Designing a nanobody against a Shewanella isomerase

The target is 5-carboxymethyl-2-hydroxymuconate Delta-isomerase from Shewanella. The site spans two helical stretches and their neighbouring loops.

Target sequence: MPHVIIEYSQAVAQQVAEAELVKCAHQATEASGLFNPMAIKTRARAYEFFRLGAPEADDFVHITIRLLPGRTEEQKRALSQGVYDAIAAMVEASLSVEVLDLPLSYVKG

Starting nanobody: QVQLQESGGGLVQPGGSLRLSCAASGFISSIRAERWYRQAPGEEREFVAFIMVKYDVTNYADSVKGRFTISRDNGKNTLYLQMNSLKPEDTAVYFCVAIGLGRRKSWGQGTQVTVSS

A model of the two together, with the target as the first chain:
């Protein structure tokens, strides 16, 4: 049900193994209590080439959580904050987390 | 306002074992992750191991994988480093670090580990 999508600058892998980054985001999403744990799907993708507007920032991590509509704004803020806090403790990077309701339709098998 | 105190260092023969402890006090509810670092004389501080407080996540430097184990007793707010198969190159002052909200870091004073050949 929720898809947790991690995008990061490749050098973040020098700070923490990619599998642990995925595991942490997955467990933080589960800890929100908003989802059936068996429905959470988490993945990561590295970027070799990127540019950050802030000249001092070397790396980024950006997490998108896509979910079915129906959660309150308060629940979605708690979800994004919880995931942010977990990842912020792991890495030194420009970090952002967004939570997006699916806009149209969703089919799964 | 997190205070950290390391203990358990000492002199040990190559191949031996030590268990380091790091007791946390103060605003311990702010702690999100903990780390061990080490520093040999004339060297930069080196990452050793990392553990999350709430989540089942650990990470190790390649030089210590399979020999060192990081763990935490949440009831005692104490971080541990079990060091096995010690080598002379493990000789260093070992520091614990707590990482809180906003990536705030609190450092311990360090404990000496000496592995004599």
């Amino acid at each position: 049900m929720p898809h947790v999508i991690i995008e990061y600058s490749q050098a973040v892998a020098q700070q923490v193994a990619e599998a642990e980054l995925v595991k942490c985001a997955h467990q933080a999403t589960e800890a929100s209590g908003l989802f059936n744990p068996m429905a959470i799907k988490t993945r990561a993708r590295a970027y070799e080439f990127f540019r950050l507007g802030a000249p001092e920032a070397d790396d980024f991590v950006h997490i998108t959580i896509r979910l079915l509509p129906g959660r309150t704004e308060e629940q979605k803020r708690a979800l994004s904050q919880g995931v942010y806090d977990a990842i912020a403790a792991m890495v030194e990077a420009s970090l952002s987390v967004e939570v997006l309701d699916l806009p149209l339709s969703y089919v799964k098998g | 306002q997190v205070q950290l105190q390391e203990s358990g260092g000492g002199l040990v023969q190559p191949g031996g074992s030590l268990r380091l402890s790091c007791a946390a006090s103060g605003f311990i509810s702010s702690i999100r992750a903990e780390r061990w670092y080490r520093q040999a004389p004339g060297e930069e501080r080196e990452f050793v191991a990392f553990i999350m407080v709430k989540y089942d996540v650990t990470n190790y430097a390649d030089s210590v994988k399979g020999r060192f184990t990081i763990s935490r007793d949440n009831g005692k707010n104490t971080l541990y480093l079990q060091m096995n198969s010690l080598k002379p190159e493990d000789t260093a002052v070992y520091f614990c670090v707590a990482i809180g909200l906003g990536r705030r870091k609190s450092w311990g004073q360090g404990t000496q580990v000496t592995v004599s050949s």

Residues are numbered sequentially along each chain, and every replacement is in the nanobody. All structures and changes in binding here come from computation, not experiment.

What happens with T58N, N59D and R103W together? In CDR2, Thr58 grazes the target's Glu20 and Asn59 rests on Val16; in CDR3, Arg103 packs against Ala88 and hydrogen-bonds to the target's backbone at Ala88 and Ala93. The variant ranks lower than the starting design. It has no reliable pose, and the cause could be any of the three.

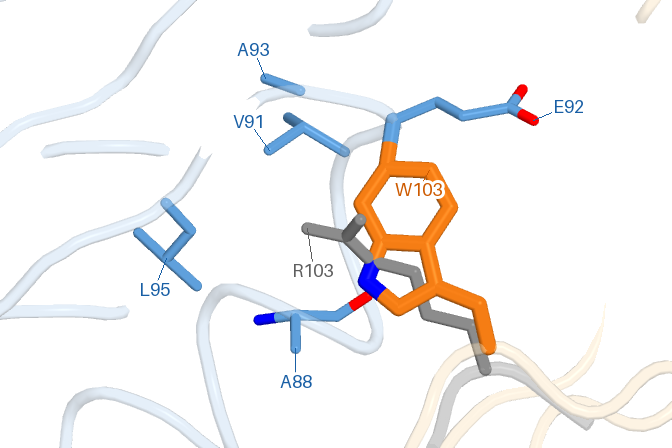
R103W beside target Ala88, Glu92 and Ala93, with the old side chain gray, the new one orange and target residues blue. Each close-up shows one of several predicted models, with close polar atoms joined by dashes; the text follows the consensus of the predictions, so the two can differ.

How does R103K compare, keeping the positive charge where arginine makes those backbone bonds? Predicted affinity is lower. Lysine retains the packing and the bond to target Ala93 but loses the bond to Ala88, perhaps because its single amino group cannot span as many carbonyls as arginine's broad guanidinium.

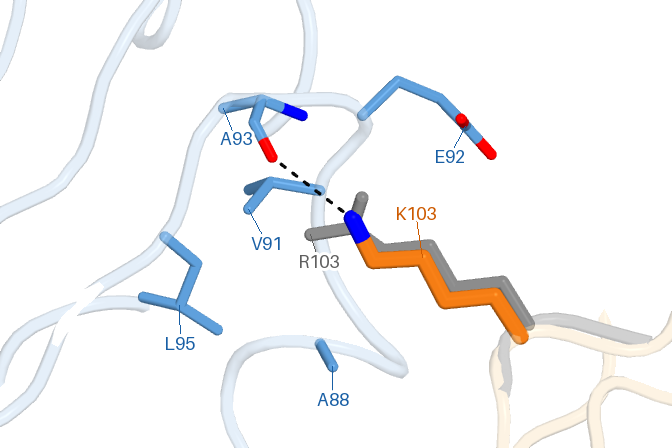
R103K near target Ala88 and Ala93.

What about Y55I, I99T and R103L? Tyr55 in CDR2 lies against target Gln27, Ala28 and Ala86, Ile99 in CDR3 brushes Ala89, and Arg103 holds the backbone. The set is predicted to be severely damaging. No dependable pose emerges, plausibly because an aromatic ring and hydrogen-bond donors disappear together.

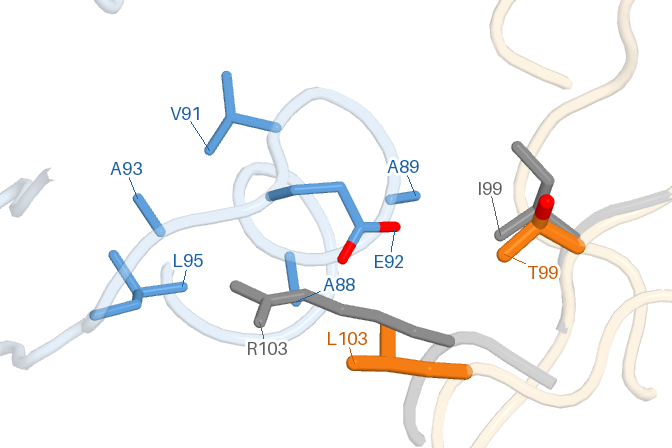
R103L and I99T, overlaid on the earlier pose, near target Ala88, Ala89 and Ala93.

What do F50Q, Y55F and V57S do in CDR2? Phe50 covers target Ala89 and Met90, Tyr55 bridges the helices, and Val57 sits against Glu20, Lys23 and Cys24. This variant ranks far lower. Its placement is uncertain; losing nonpolar packing at 50 and 57 may matter, as may losing tyrosine's hydroxyl.

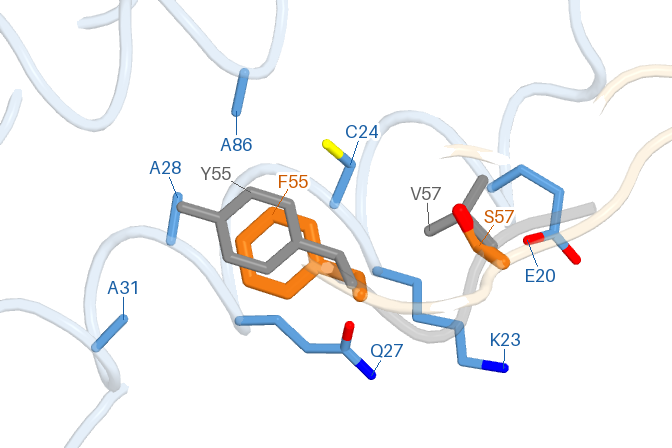
Y55F and V57S, overlaid on the earlier pose, near target Glu20, Cys24, Gln27 and Ala86.

How does R32Y fare alongside R103Q? Arg32 in CDR1 only skims target Ala89, while Arg103 bonds to Ala88 and Ala93. Predicted affinity is much lower, and no convincing pose remains. Glutamine is shorter than arginine and uncharged, so it may miss those carbonyls, though the tyrosine could also contribute.

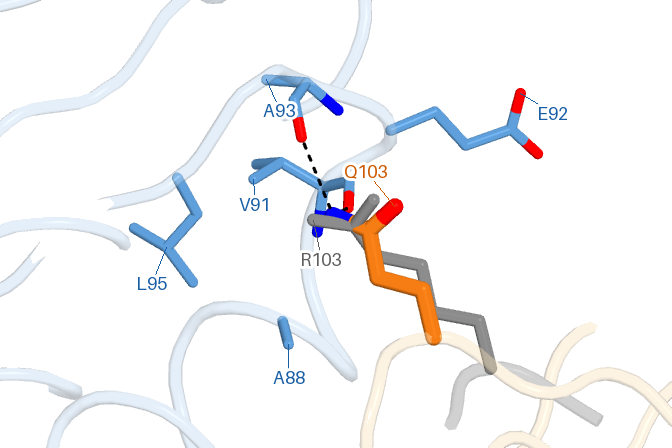
R103Q beside target Ala88, Glu92 and Ala93.

What follows from A33E, at a CDR1 alanine just within reach of target Ala89? The replacement is predicted to be highly damaging. There is no trustworthy pose to inspect, but glutamate probably brings bulk and charge into a tight, nonpolar space.

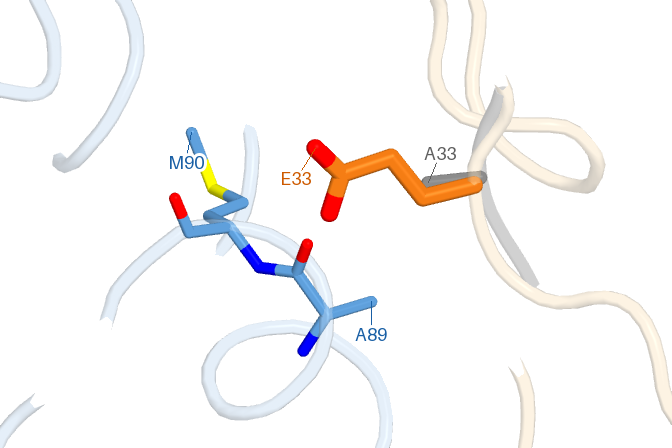
A33E, overlaid on the earlier pose, near target Ala89 and Met90.

And N59D alone, where asparagine rests on target Val16? It is predicted to be advantageous and becomes the running best. Asp59 hydrogen-bonds to the backbone of target Ala17, and a carboxylate likely makes a better acceptor there than an amide. This points to the other two replacements for the first variant's setback.

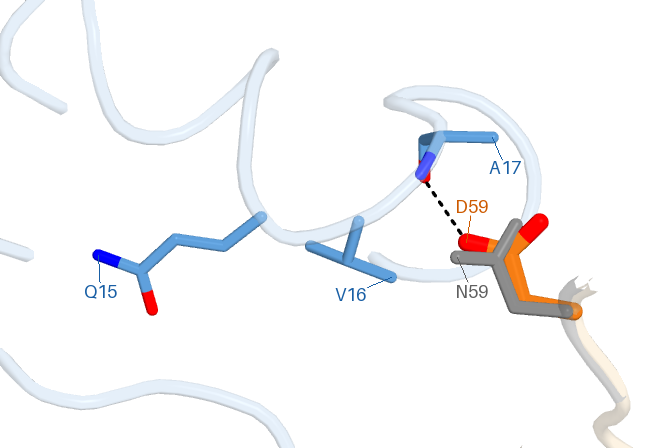
N59D beside target Gln15, Val16 and Ala17.

What does T58I change, given threonine's faint contact with target Glu20? It is predicted to be tolerated, ranking about level, and the running best stays. Ile58 forms a backbone hydrogen bond to Glu20, which does not directly use the new side chain and brings no evident gain.

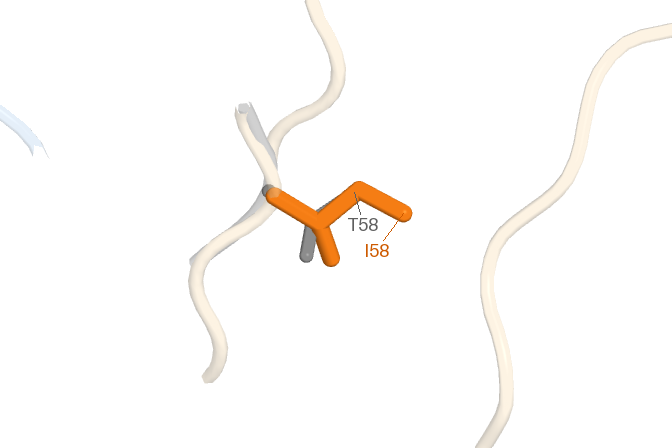
Close-up of T58I, with no target residue near enough to draw.

What does R103L do by itself, now that arginine bonds to the target's backbone at Ala88, Val91 and Ala93? The variant ranks far lower and cannot be placed with confidence. Leucine's side chain donates no hydrogen bonds, which suggests that nonpolar packing cannot substitute for them here.

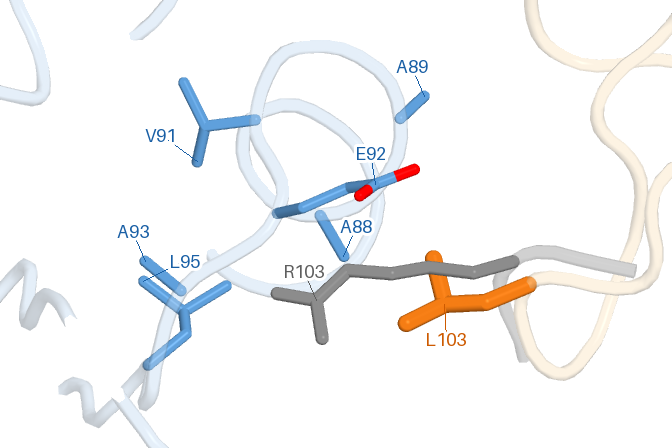
R103L near target Ala88, Val91 and Ala93.

How do F50L and L101N combine? Phe50 presses on target Met90, and Leu101 in CDR3 grazes Asp85. Predicted affinity is lower. Leu50 hardly reaches Met90 and Asn101 has no lasting contact, although Ala33 and Asp59 gain packing on target Ala89 and Val16, respectively. The smaller side chain at 50 may leave a gap, but neither replacement is isolated.

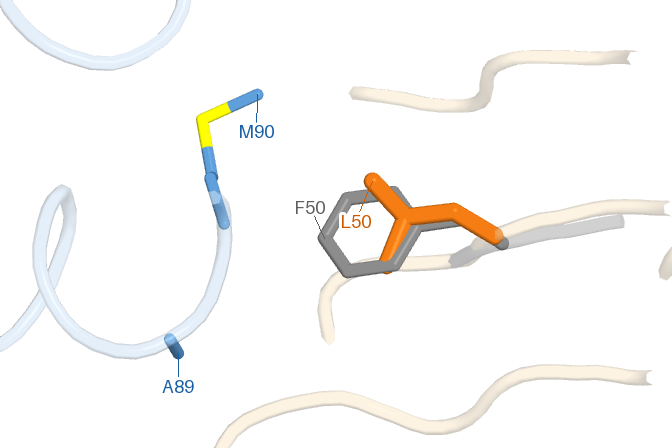
F50L beside target Ala89 and Met90.

What comes of R35L, M52F and L101E? Arg35 in CDR1 bonds to the backbone of target Met90, Met52 in CDR2 nestles against Cys24, Ala86 and Ala89, and Leu101 brushes Asp85. Together they are predicted to be very damaging, leaving no credible pose. A lost hydrogen bond, crowding by the ring and repulsion from Asp85 are all possible causes.

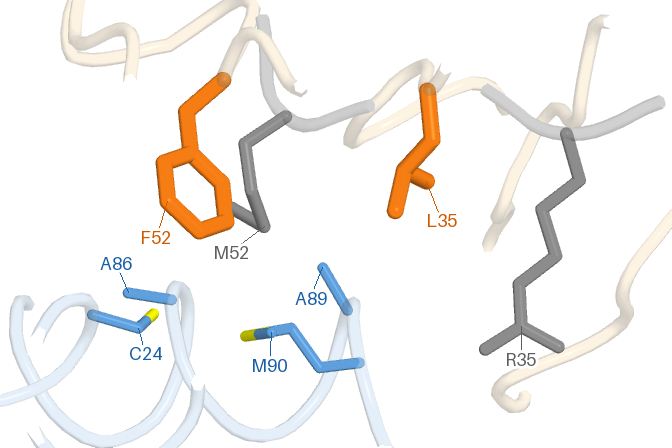
M52F and R35L near target Cys24, Ala86, Ala89 and Met90.

Where do R32I, K54D and I99N lead? Arg32 skims target Ala89, Lys54 in CDR2 skims Ala31, and Ile99 now packs against Ala89. The variant ranks higher, and all three are carried forward. Ile32 packs on target Asp85 and Ala89, Asn99 keeps the Ala89 contact, and Asp54 makes no steady contact. Arg35 adds a bond to the Ala89 backbone, while Arg103 loses those to Ala88 and Val91. A closer fit around Ala89 may explain the gain, though the credit cannot be divided.

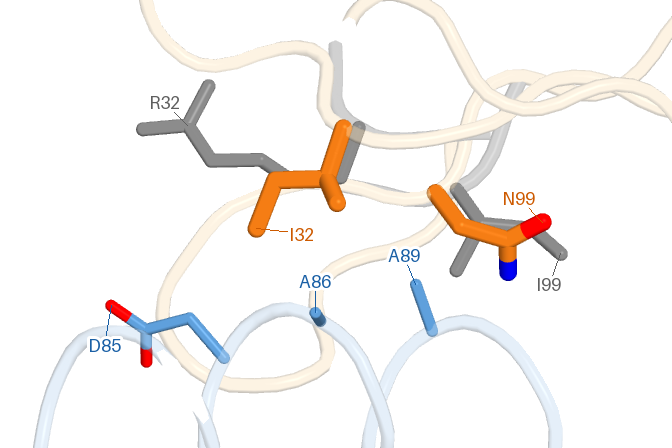
R32I and I99N beside target Asp85, Ala86 and Ala89.

What about V57I with D59L? Val57 packs against target Glu20, Lys23 and Cys24, while Asp59 now only grazes Gln15, Val16 and Ala17. Predicted affinity is far lower. Ile57 gives up Glu20, and Leu59 lies on Val16 and Glu20. These contacts hardly explain so large a drop, though leucine's side chain cannot hydrogen-bond to the loop.

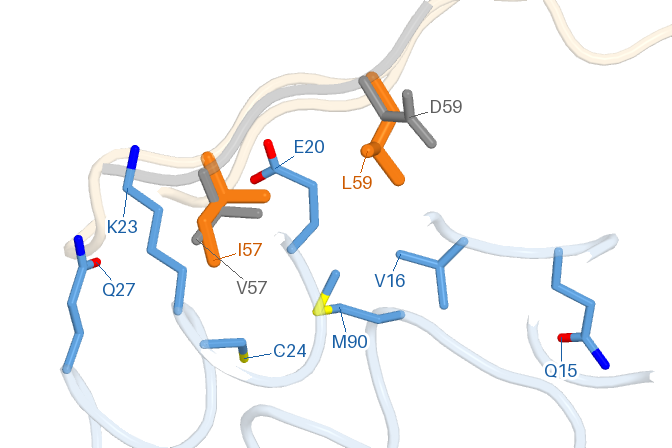
V57I and D59L near target Val16, Glu20, Lys23 and Cys24.

How does the design respond to R35V and D59S? Arg35 bonds to the target's backbone at Ala89 and Met90, and Asp59 lightly touches the loop around Val16. This pair ranks much lower, with no settled pose. Valine cannot supply arginine's bonds at the helix end, a likely cost, although serine may add its own.

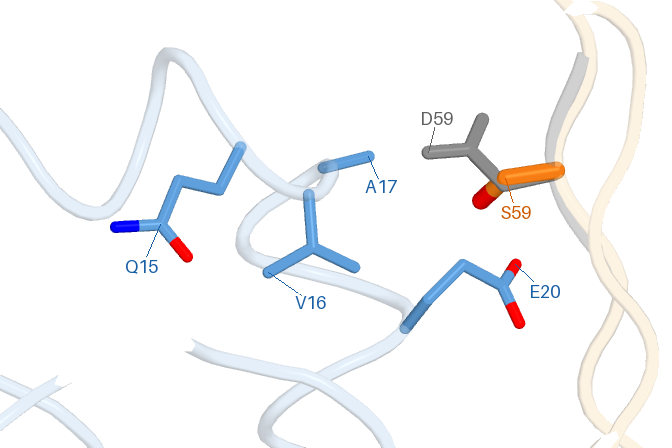
D59S, overlaid on the earlier pose, near target Val16, Ala17 and Glu20.

What happens when T58I is paired with G100L? Thr58 grazes target Glu20, and Gly100 in CDR3 has no regular contact. The pair is predicted to be advantageous and joins the running best. Ile58 again makes its backbone bond to Glu20, Arg103 regains target Val91, and Ile32 loses Asp85. Leu100 has no steady target contact, so any help is presumably indirect, perhaps by stiffening the loop. T58I was neutral in an earlier design, hinting that leucine or the combination matters.

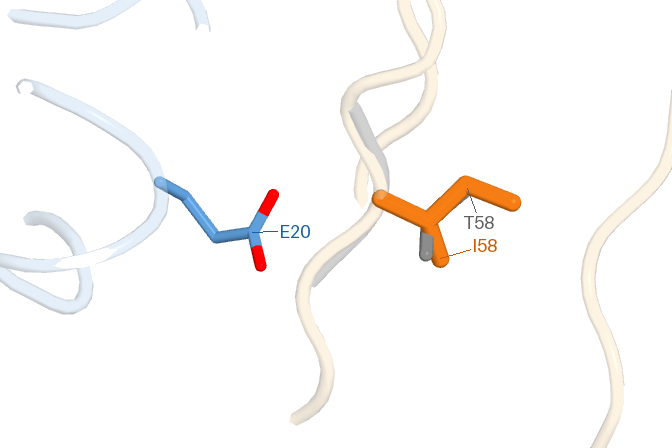
T58I beside target Glu20.

What is the effect of D59S with R103K? Asp59 is again bonded to the backbone of target Ala17, and Arg103 packs on Ala88 and bonds to Val91 and Ala93. Predicted affinity is lower. Ser59 drops out of contact, while Lys103 keeps Ala88 but trades its backbone bonds for packing and a hydrogen bond with target Tyr84. Tyr55 also loses target Ala31, and Ile58 its bond to Glu20. Both edges of the interface appear to loosen.

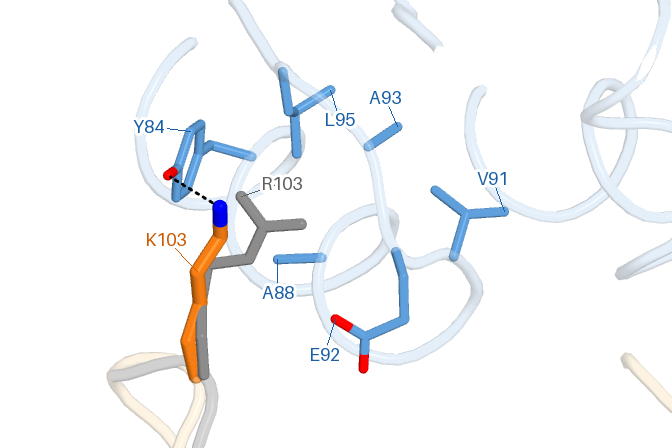
R103K near target Tyr84, Ala88, Val91 and Ala93.

And M52F alone, where methionine fits against target Cys24, Ala86 and Met90? The variant ranks far lower. Phe52 keeps those neighbours and adds Ala89, and Ile32 regains target Asp85, so lost contacts are not the explanation. A rigid ring may fit poorly between the helices where flexible methionine can adapt.

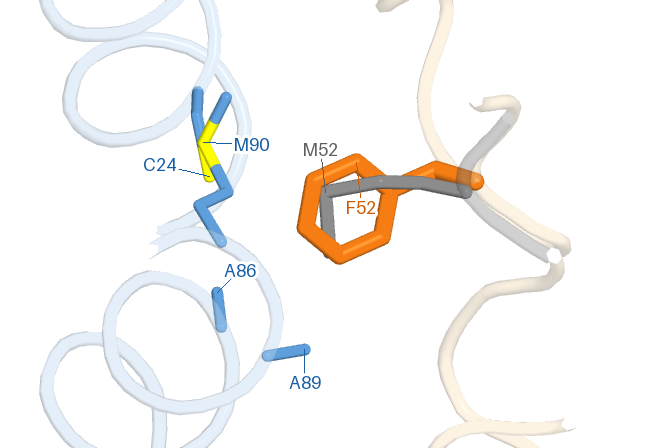
M52F among target Cys24, Ala86, Ala89 and Met90.

The best design overall carries R32I, K54D, T58I, N59D, I99N and G100L. It ranks far higher than the start, and its interface is predicted with confidence.

Final nanobody: QVQLQESGGGLVQPGGSLRLSCAASGFISSIIAERWYRQAPGEEREFVAFIMVDYDVIDYADSVKGRFTISRDNGKNTLYLQMNSLKPEDTAVYFCVANLLGRRKSWGQGTQVTVSS

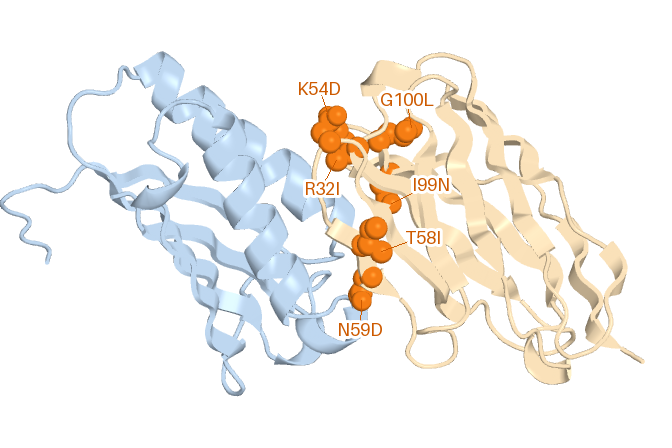
The final complex, with the target pale blue, the nanobody pale orange and side chains that differ from the start as orange spheres.

What does this target want from a binder? The predictions favor hydrogen bonds to its exposed backbone: arginine at nanobody position 103 for target Val91 and Ala93, aspartate at 59 for Ala17 and, less directly tested, arginine at 35 for Ala89 and Met90.

Across the helices, they favor well-fitted, largely nonpolar side chains, especially flexible Met52. Phe50, Tyr55 and Val57 also pack here, and Ile32 and Asn99 meet target Ala89, though all five were varied only in combinations. The nanobody's Asp56 backbone bonds to target Lys23 and Gln27, and its Lys105 salt bridge to Glu92, are present but untested.

The predictions argue against glutamate at nanobody position 33, phenylalanine at 52, and leucine or even lysine at 103. They favor fit and well-placed hydrogen bonds over simply touching more of the target.